# Side-chain swaps in a minibinder against a bacterial DUF4935 domain-containing protein

Target sequence: MTRIICDTMIWYELSKNTIQVPDPNQYTLVCTKLSLMELAFSPNNLIKLAEVQAAIREIVKVKPQIILHYPWDHATSLIDKDFESAFKIEEDFTMGFLRVLLNHPKEGLISNSFKDKLENIASIRRKNFGEWAHFLNDLNNLDNDVKRALKKYSDATRHLLDFKKWFIHKLNERELGTYSVDTFPWEQFEFYTSIGASYMRKMMFSRMKADGNDENDLRNMIYAQPGDKYWTLEKRWNNLAKEAKMTKYLYQHNE

Starting minibinder, 87 residues: MLTQKEVLETLKSLEKQTSDKEFLTSALMVLVYMAVAEEELKENGFKSVTKFPIFRIRARIEDVKKVNPKVAEELKKKLDKIMKKYF

Predicted complex (target, then binder):
Amino acid sequence: MTRIICDTMIWYELSKNTIQVPDPNQYTLVCTKLSLMELAFSPNNLIKLAEVQAAIREIVKVKPQIILHYPWDHATSLIDKDFESAFKIEEDFTMGFLRVLLNHPKEGLISNSFKDKLENIASIRRKNFGEWAHFLNDLNNLDNDVKRALKKYSDATRHLLDFKKWFIHKLNERELGTYSVDTFPWEQFEFYTSIGASYMRKMMFSRMKADGNDENDLRNMIYAQPGDKYWTLEKRWNNLAKEAKMTKYLYQHNE
Amino acid sequence: MLTQKEVLETLKSLEKQTSDKEFLTSALMVLVYMAVAEEELKENGFKSVTKFPIFRIRARIEDVKKVNPKVAEELKKKLDKIMKKYF
């Protein structure tokens, strides 16, 4: 049975019936930790609590596989058989908070204390996920002569290697193990590393403004392994997958 | 402060010394990342936002070191000067 790794918007659109749950005899939907966090902690969800509640109800109804590892822990769990997160769904803060949101009055009476908690969490998330956006937006300000030199020396293989080195750095900074670029099982992360490297290379040559949420959207791709499908309705990620020759990972309606 | 003009002038100098694309790519990336990092430090100070480009700069200096240790040491000195100036 093929797994479909869903981005967050899929749960909203399923709840609105604008897309349909795939055949459960062929596919199992997967809801990731990052999607759960976006449902729970996005500041925009305060304005649209009823839509968030509907998405949570859709998750409960569909009963997808739920991955509660953060992306780096998920990656570690695939390569280290002895890796164990002290993880229990009933003790997970994000799941607990989603239960609070689900049971909140639908007519939108949101206490100031609740708003303050969400705004604090959103601030912490923004700070932690904005690193790429600042760097990439500074690249937008490069003179055309510098951009031309970068294009002259651009090499997709080199960008892929650099992205892999960064990925290994992120794993190793947690001090839960020491991993090497040369021995790491990169086939398990083909989708994420290919799309991420292509994104970084593409942003280097464009005047497009990087959004802090781009890094989070890309990290959700860490959950997709060979044989999985990735379901996003965002055209730019689908187009980037085509450019990176990763369309074998894309789930499209009526397939 | 490392300017984008200085990046191009340094690249042209290195291009006269070698046609090794791997070396030139790594050196160019180091110079660009240093120029970007210095502009970020000037505007926002040294905070978490600079961690990403500094890691890439250091990784690229190691790539340059594999081909030309002397140029790598010169690039490392430039990075240290930038870090000292804004720390």

The site on this DUF4935 domain-containing protein is mostly helical. Target residues L142, V146, A149, L150 and Y153 form a largely nonpolar surface that meets binder helices 1 and 2. Target F135 lies against binder helices 2 and 3, and helix 3 also covers target W132, W166, H169 and M200. A charged patch of target R158, D162 and K165 faces binder E22, R60 and D63. All structures and binding outcomes here are computed predictions, and none has been measured.

Trial 1. T25I weakens predicted binding relative to the starting design. Binder T25, in helix 2, rests against target Y153 and hydrogen-bonds to its backbone. Isoleucine keeps threonine's branched shape but lacks the hydroxyl, so loss of that bond is a likely cause, although the variant cannot be placed reliably on the target. T25 stays.

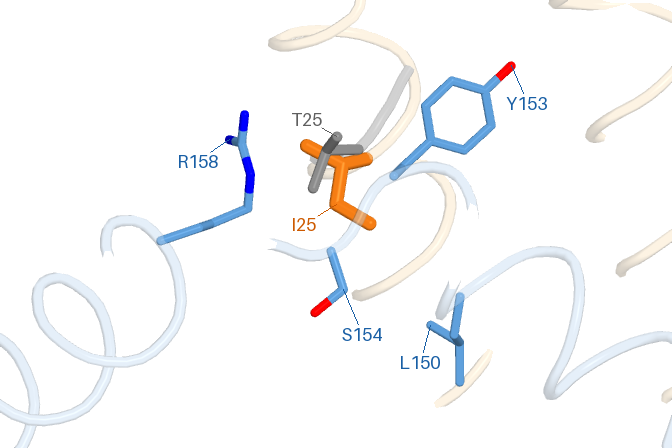
T25I is shown with the old side chain in gray, the new one in orange, and target L150, Y153, S154 and R158 in blue. Throughout, dashed lines are the polar contacts of just the one model drawn; the discussion ignores those that don't recur across predictions.

Trial 2. With D63Q, predicted binding is weaker. Binder D63, in helix 3, forms salt bridges with target R158 and K165. Glutamine can make hydrogen bonds but offers these basic residues no opposite charge. The variant's position is uncertain, so the importance of the charge is inferred from the old contacts. The swap is dropped.

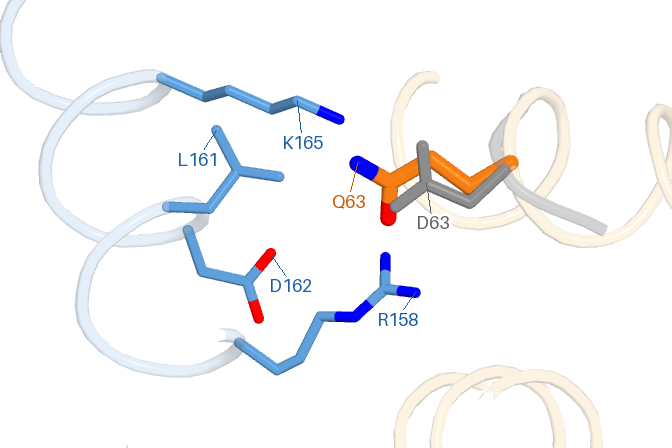
D63Q is laid onto the earlier design's pose, beside target R158, L161, D162 and K165.

Trial 3. L24W gives weaker predicted binding. Binder L24, in helix 2, is among the side chains gathered around target Y153. Tryptophan's broad, rigid ring may fit poorly in that company, but there is no dependable model of the complex to show a clash. Leucine is retained.

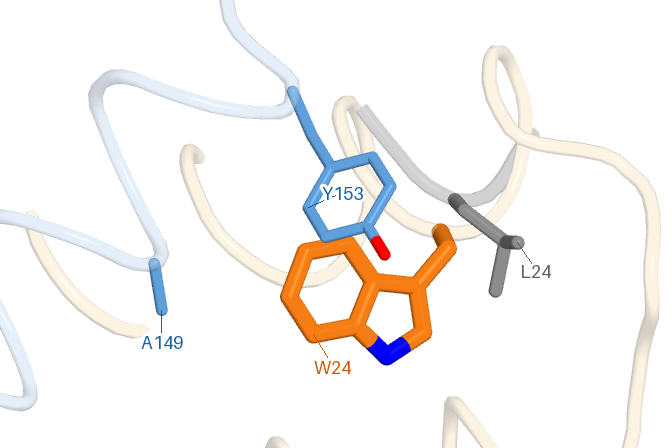
L24W appears with target A149 and Y153.

Trial 4. L11F+V32M+V49Y lowers predicted binding strength. Before the swaps, binder L11 in helix 1 touches target Y153, V32 in helix 2 touches target L142 and L150, and V49 in helix 3 touches target H134. Each replacement is larger, so crowding is plausible. The new contacts are unresolved, however, and this trial cannot single out one swap. None is kept.

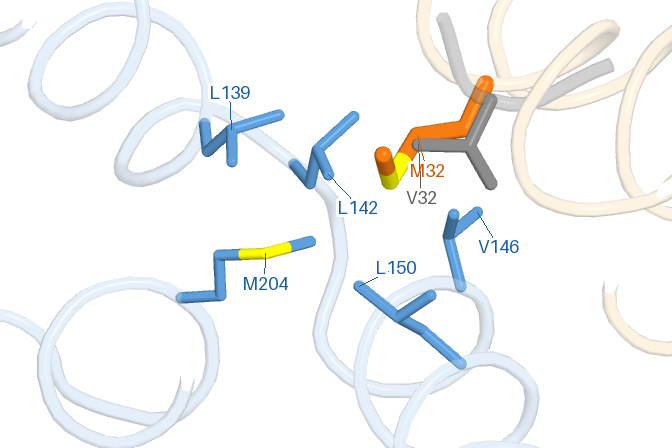
V32M is shown among target L139, L142, V146, L150 and M204.

Trial 5. For L24M, predicted binding is weaker than for the starting design. Methionine offers target Y153 a nonpolar side chain about the size of leucine, though unbranched and more flexible. The variant has no well-defined placement, and the contacts do not explain why so mild a swap is costly here. The starting design remains the best design so far.

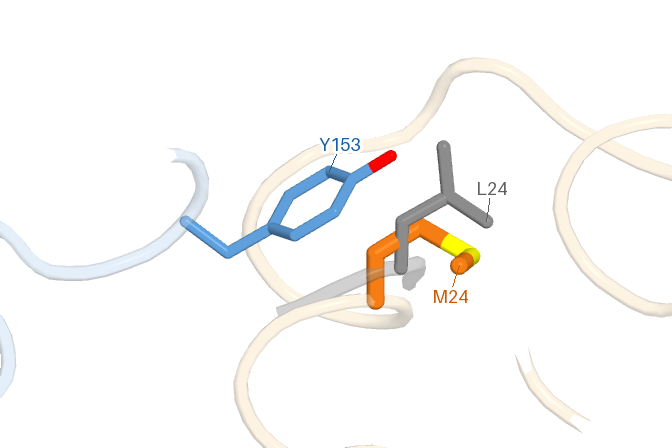
L24M appears beside target Y153.

Trial 6. R56V makes predicted binding far stronger. Binder R56, in helix 3, only grazes target D162 and M200, and valine likewise just brushes D162. Elsewhere, binder V36 gains contact with target L142, while binder F52 loses contact with target F135. These small shifts hardly account for so large an effect. One possibility is that a long, charged side chain with no firm partner is costly to fit into the interface, and compact valine removes that cost. R56V is carried forward.

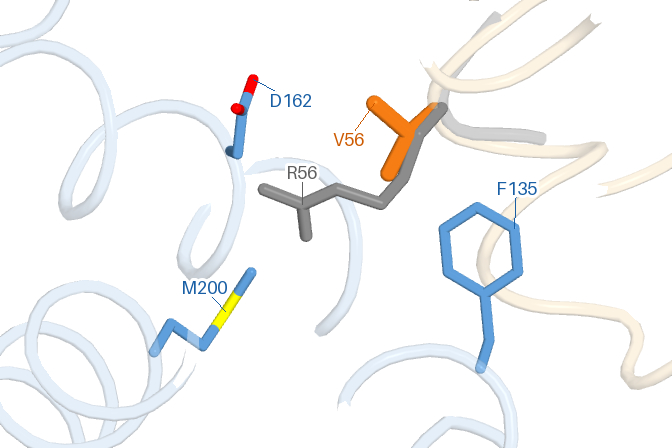
R56V is shown with target F135, D162 and M200.

Trial 7. Adding L28F to the R56V design weakens predicted binding. At this helix 2 position, leucine and phenylalanine both lie against target A149, L150 and Y153. The differences arise elsewhere: binder V32 loses its packing with target L142 and L150, while binder M29 reaches target L150 and binder F52 regains target F135. The larger ring may shift the helix enough to lift V32 off its nonpolar patch. L28 stays.

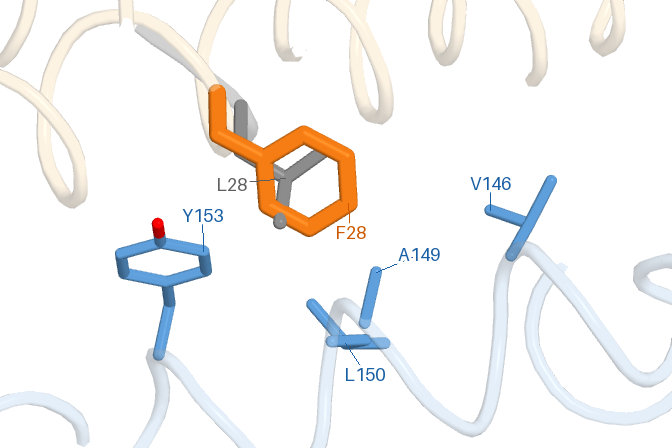
L28F appears with target V146, A149, L150 and Y153.

Trial 8. Predicted binding is far weaker with E15I+A37K+F52H. In the best design so far, E15 in helix 1 forms a salt bridge with target K152 and a hydrogen bond with target Y153, neither of which an isoleucine side chain can make. Binder A37, in helix 2, lightly touches target F135, and binder F52, in helix 3, nestles against target W132, W166 and M200. Lysine and histidine would bring charge or polarity to these nonpolar neighbors. Any of the swaps could contribute, and the variant yields no trustworthy arrangement to inspect. All are dropped.

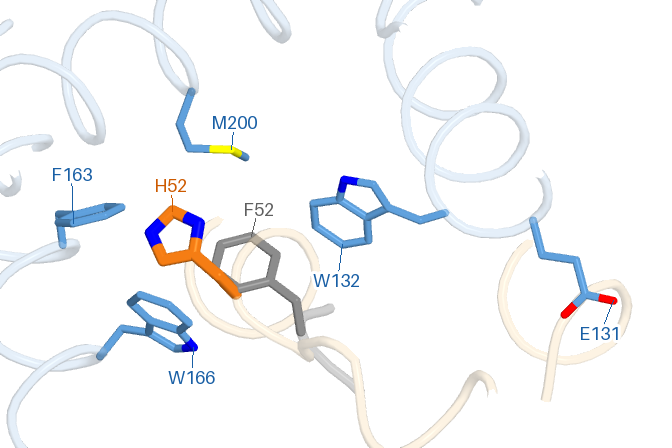
F52H is shown among target E131, W132, F163, W166 and M200.

Trial 9. S26N strengthens predicted binding. Binder S26, in helix 2, scarcely reaches target R158, whereas asparagine hydrogen-bonds to it. The longer side chain carries an amide oxygen well suited to arginine's donor groups, and this bond probably underlies the gain. Binder V56 also settles more closely against target D162. The best design so far now carries S26N+R56V.

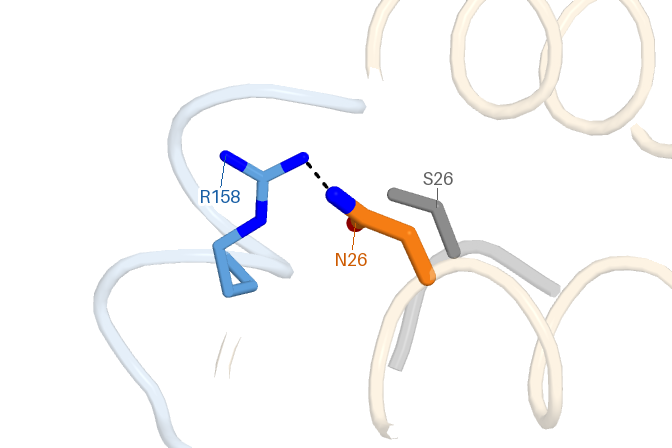
S26N appears beside target R158.

Trial 10. Q4S+V49P+D63E leaves predicted binding much weaker. Binder Q4, in helix 1, lies along target L142, D143 and V146 and hydrogen-bonds to the D143 backbone; the shorter serine keeps only the packing with D143. Binder V49 skims target residues around E131 and H134, while proline makes no lasting contact and may constrain helix 3. Binder E63 keeps the salt bridge to target K165 but loses the one to R158. Binder N26 also loses its bond to target R158, although binder R60 gains one to that residue's backbone. The cost cannot be divided among the swaps, and none is kept.

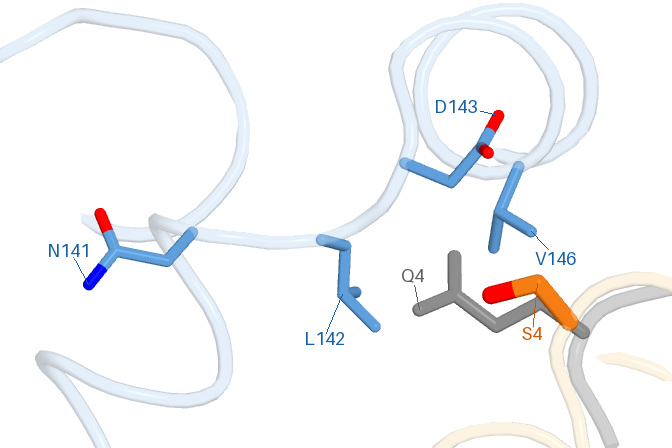
Q4S is shown with target N141, L142, D143 and V146.

Trial 11. V32M, now on its own, greatly weakens predicted binding. Binder V32 sits against target L142 and L150, and methionine keeps both while extending to target L139. Lost contacts therefore do not explain the result. A short, branched side chain may fit this surface with less strain, or give up less freedom on binding, than a long, flexible one. V32 stays.

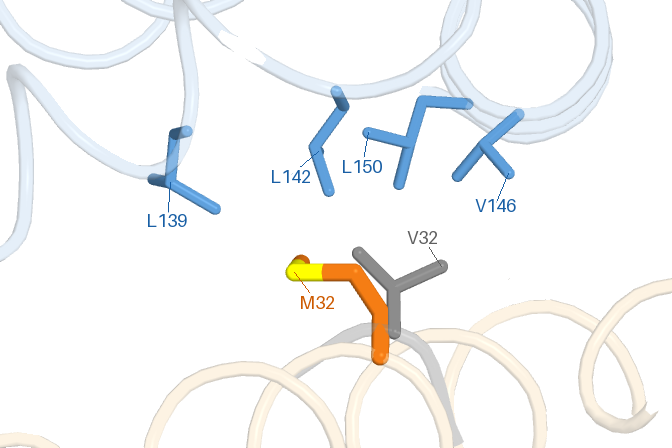
V32M appears with target L139, L142, V146 and L150.

Trial 12. With E39K+V49G+T50L, predicted binding is stronger. Binder E39, in helix 2, has no stable partner on the target, but lysine forms a salt bridge with target D138. In binder helix 3, G49 replaces valine's glancing contacts with a backbone hydrogen bond to target E131. L50 lies against target F135, where threonine only brushed E131. Nearby, binder E40 gains packing with target F135, and the binder's loop engages target E131 through F46 packing and a K47 backbone hydrogen bond. Binder F52 loses contact with target W132. Charge pairing, a closer backbone approach and added nonpolar contact could all help, but their shares are unknown. The swaps are carried forward together.

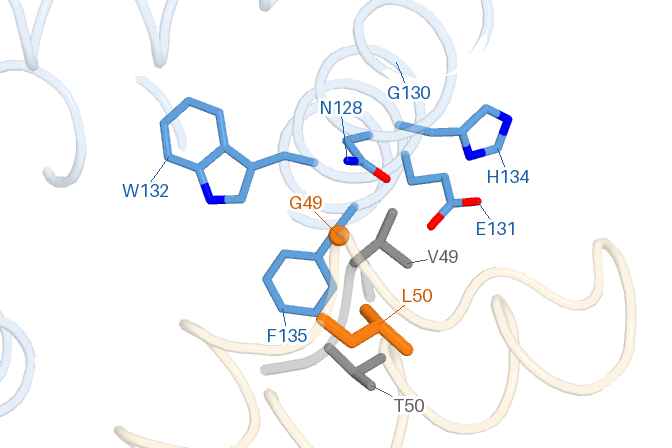
V49G+T50L is shown with target N128, G130, E131, W132, H134 and F135.

Trial 13. L24M, made on this newer design, leaves predicted binding about the same. Leucine and methionine both rest on target Y153, which suggests that either can supply the nonpolar contact here. The same swap weakens predicted binding in trial 5, so its effect appears to depend on the rest of the binder. L24 is retained.

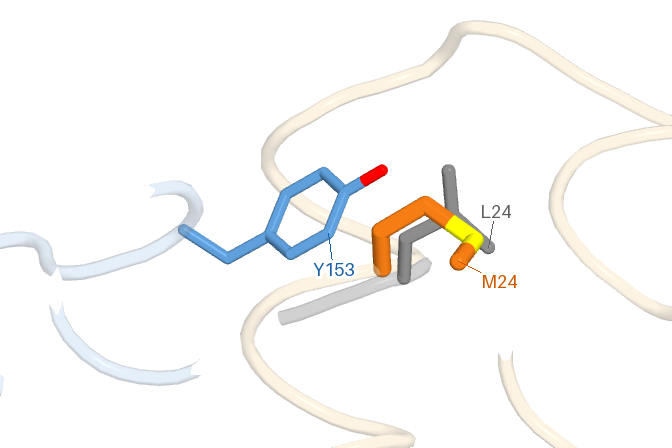
L24M is shown next to target Y153.

Trial 14. Predicted binding is essentially unchanged by P53F. Binder P53, in helix 3, touches target F135, and phenylalanine spreads across target W132, F135 and L136. At the same time, binder K47 and S48 lose their hydrogen bonds to target E131, and binder V36 loses contact with target D138. The gains and losses may simply cancel. P53 stays.

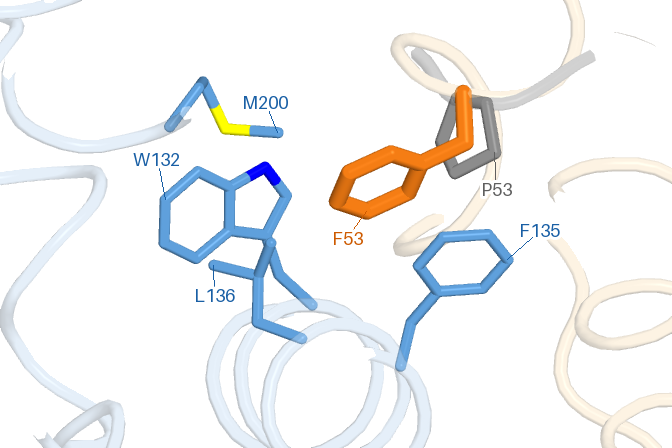
P53F appears with target W132, F135, L136 and M200.

Trial 15. L50Y+F52L+F55L, all in binder helix 3, gives far weaker predicted binding. Y50 preserves the contact with target F135. Binder F52 touches target F163, W166 and M200, of which leucine keeps only W166. Binder F55 touches target K165, W166 and H169, of which leucine keeps only H169. Binder K39 and E40 also lose their respective contacts with target D138 and F135. A new salt bridge from binder K51 to target E173 and packing of binder A59 against target K165 do not compensate. Reduced coverage of the target's aromatic patch is a plausible cause, though no swap is tested alone. All are dropped.

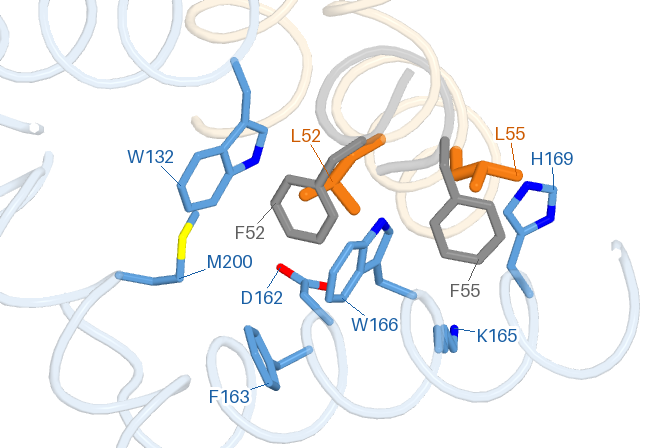
F52L+F55L is shown with target W132, D162, F163, K165, W166, H169 and M200.

The best design overall comes from trial 12 and carries S26N+E39K+V49G+T50L+R56V. Its predicted binding is far stronger than that of the starting design, and its interface is modelled with confidence.

Final sequence: MLTQKEVLETLKSLEKQTSDKEFLTNALMVLVYMAVAEKELKENGFKSGLKFPIFVIRARIEDVKKVNPKVAEELKKKLDKIMKKYF

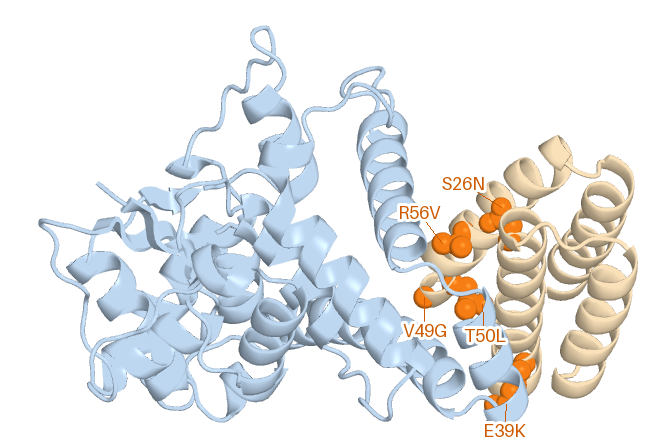
The whole final complex shows the target in pale blue and the binder in pale orange, with side chains that differ from the start as orange spheres.

On the target's nonpolar surface from L142 to Y153, the predictions favor moderately sized binder side chains: leucine at 28, valine at 32 and leucine at 24, where methionine is tolerated only in the later design. They also favor threonine at binder position 25, which bonds to the backbone of target Y153. Binder Q4 and E15 add polar contacts around this surface, and binder F52 and F55 cover the patch around target W166, although the support for these positions comes only from combined swaps.

At the target's charged patch, the predictions favor binder N26 as a hydrogen-bond partner for R158, binder D63 opposite R158 and K165, and a small nonpolar valine at binder position 56. Near target E131, F135 and D138, they favor binder G49, L50 and K39 as a set. They argue against arginine at 56, against removing the hydroxyl at 25 or the charge at 63, and against larger side chains at 24, 28 and 32. Fit appears to matter more than reach, since a side chain that touches more of the target can leave predicted binding unchanged or even much weaker.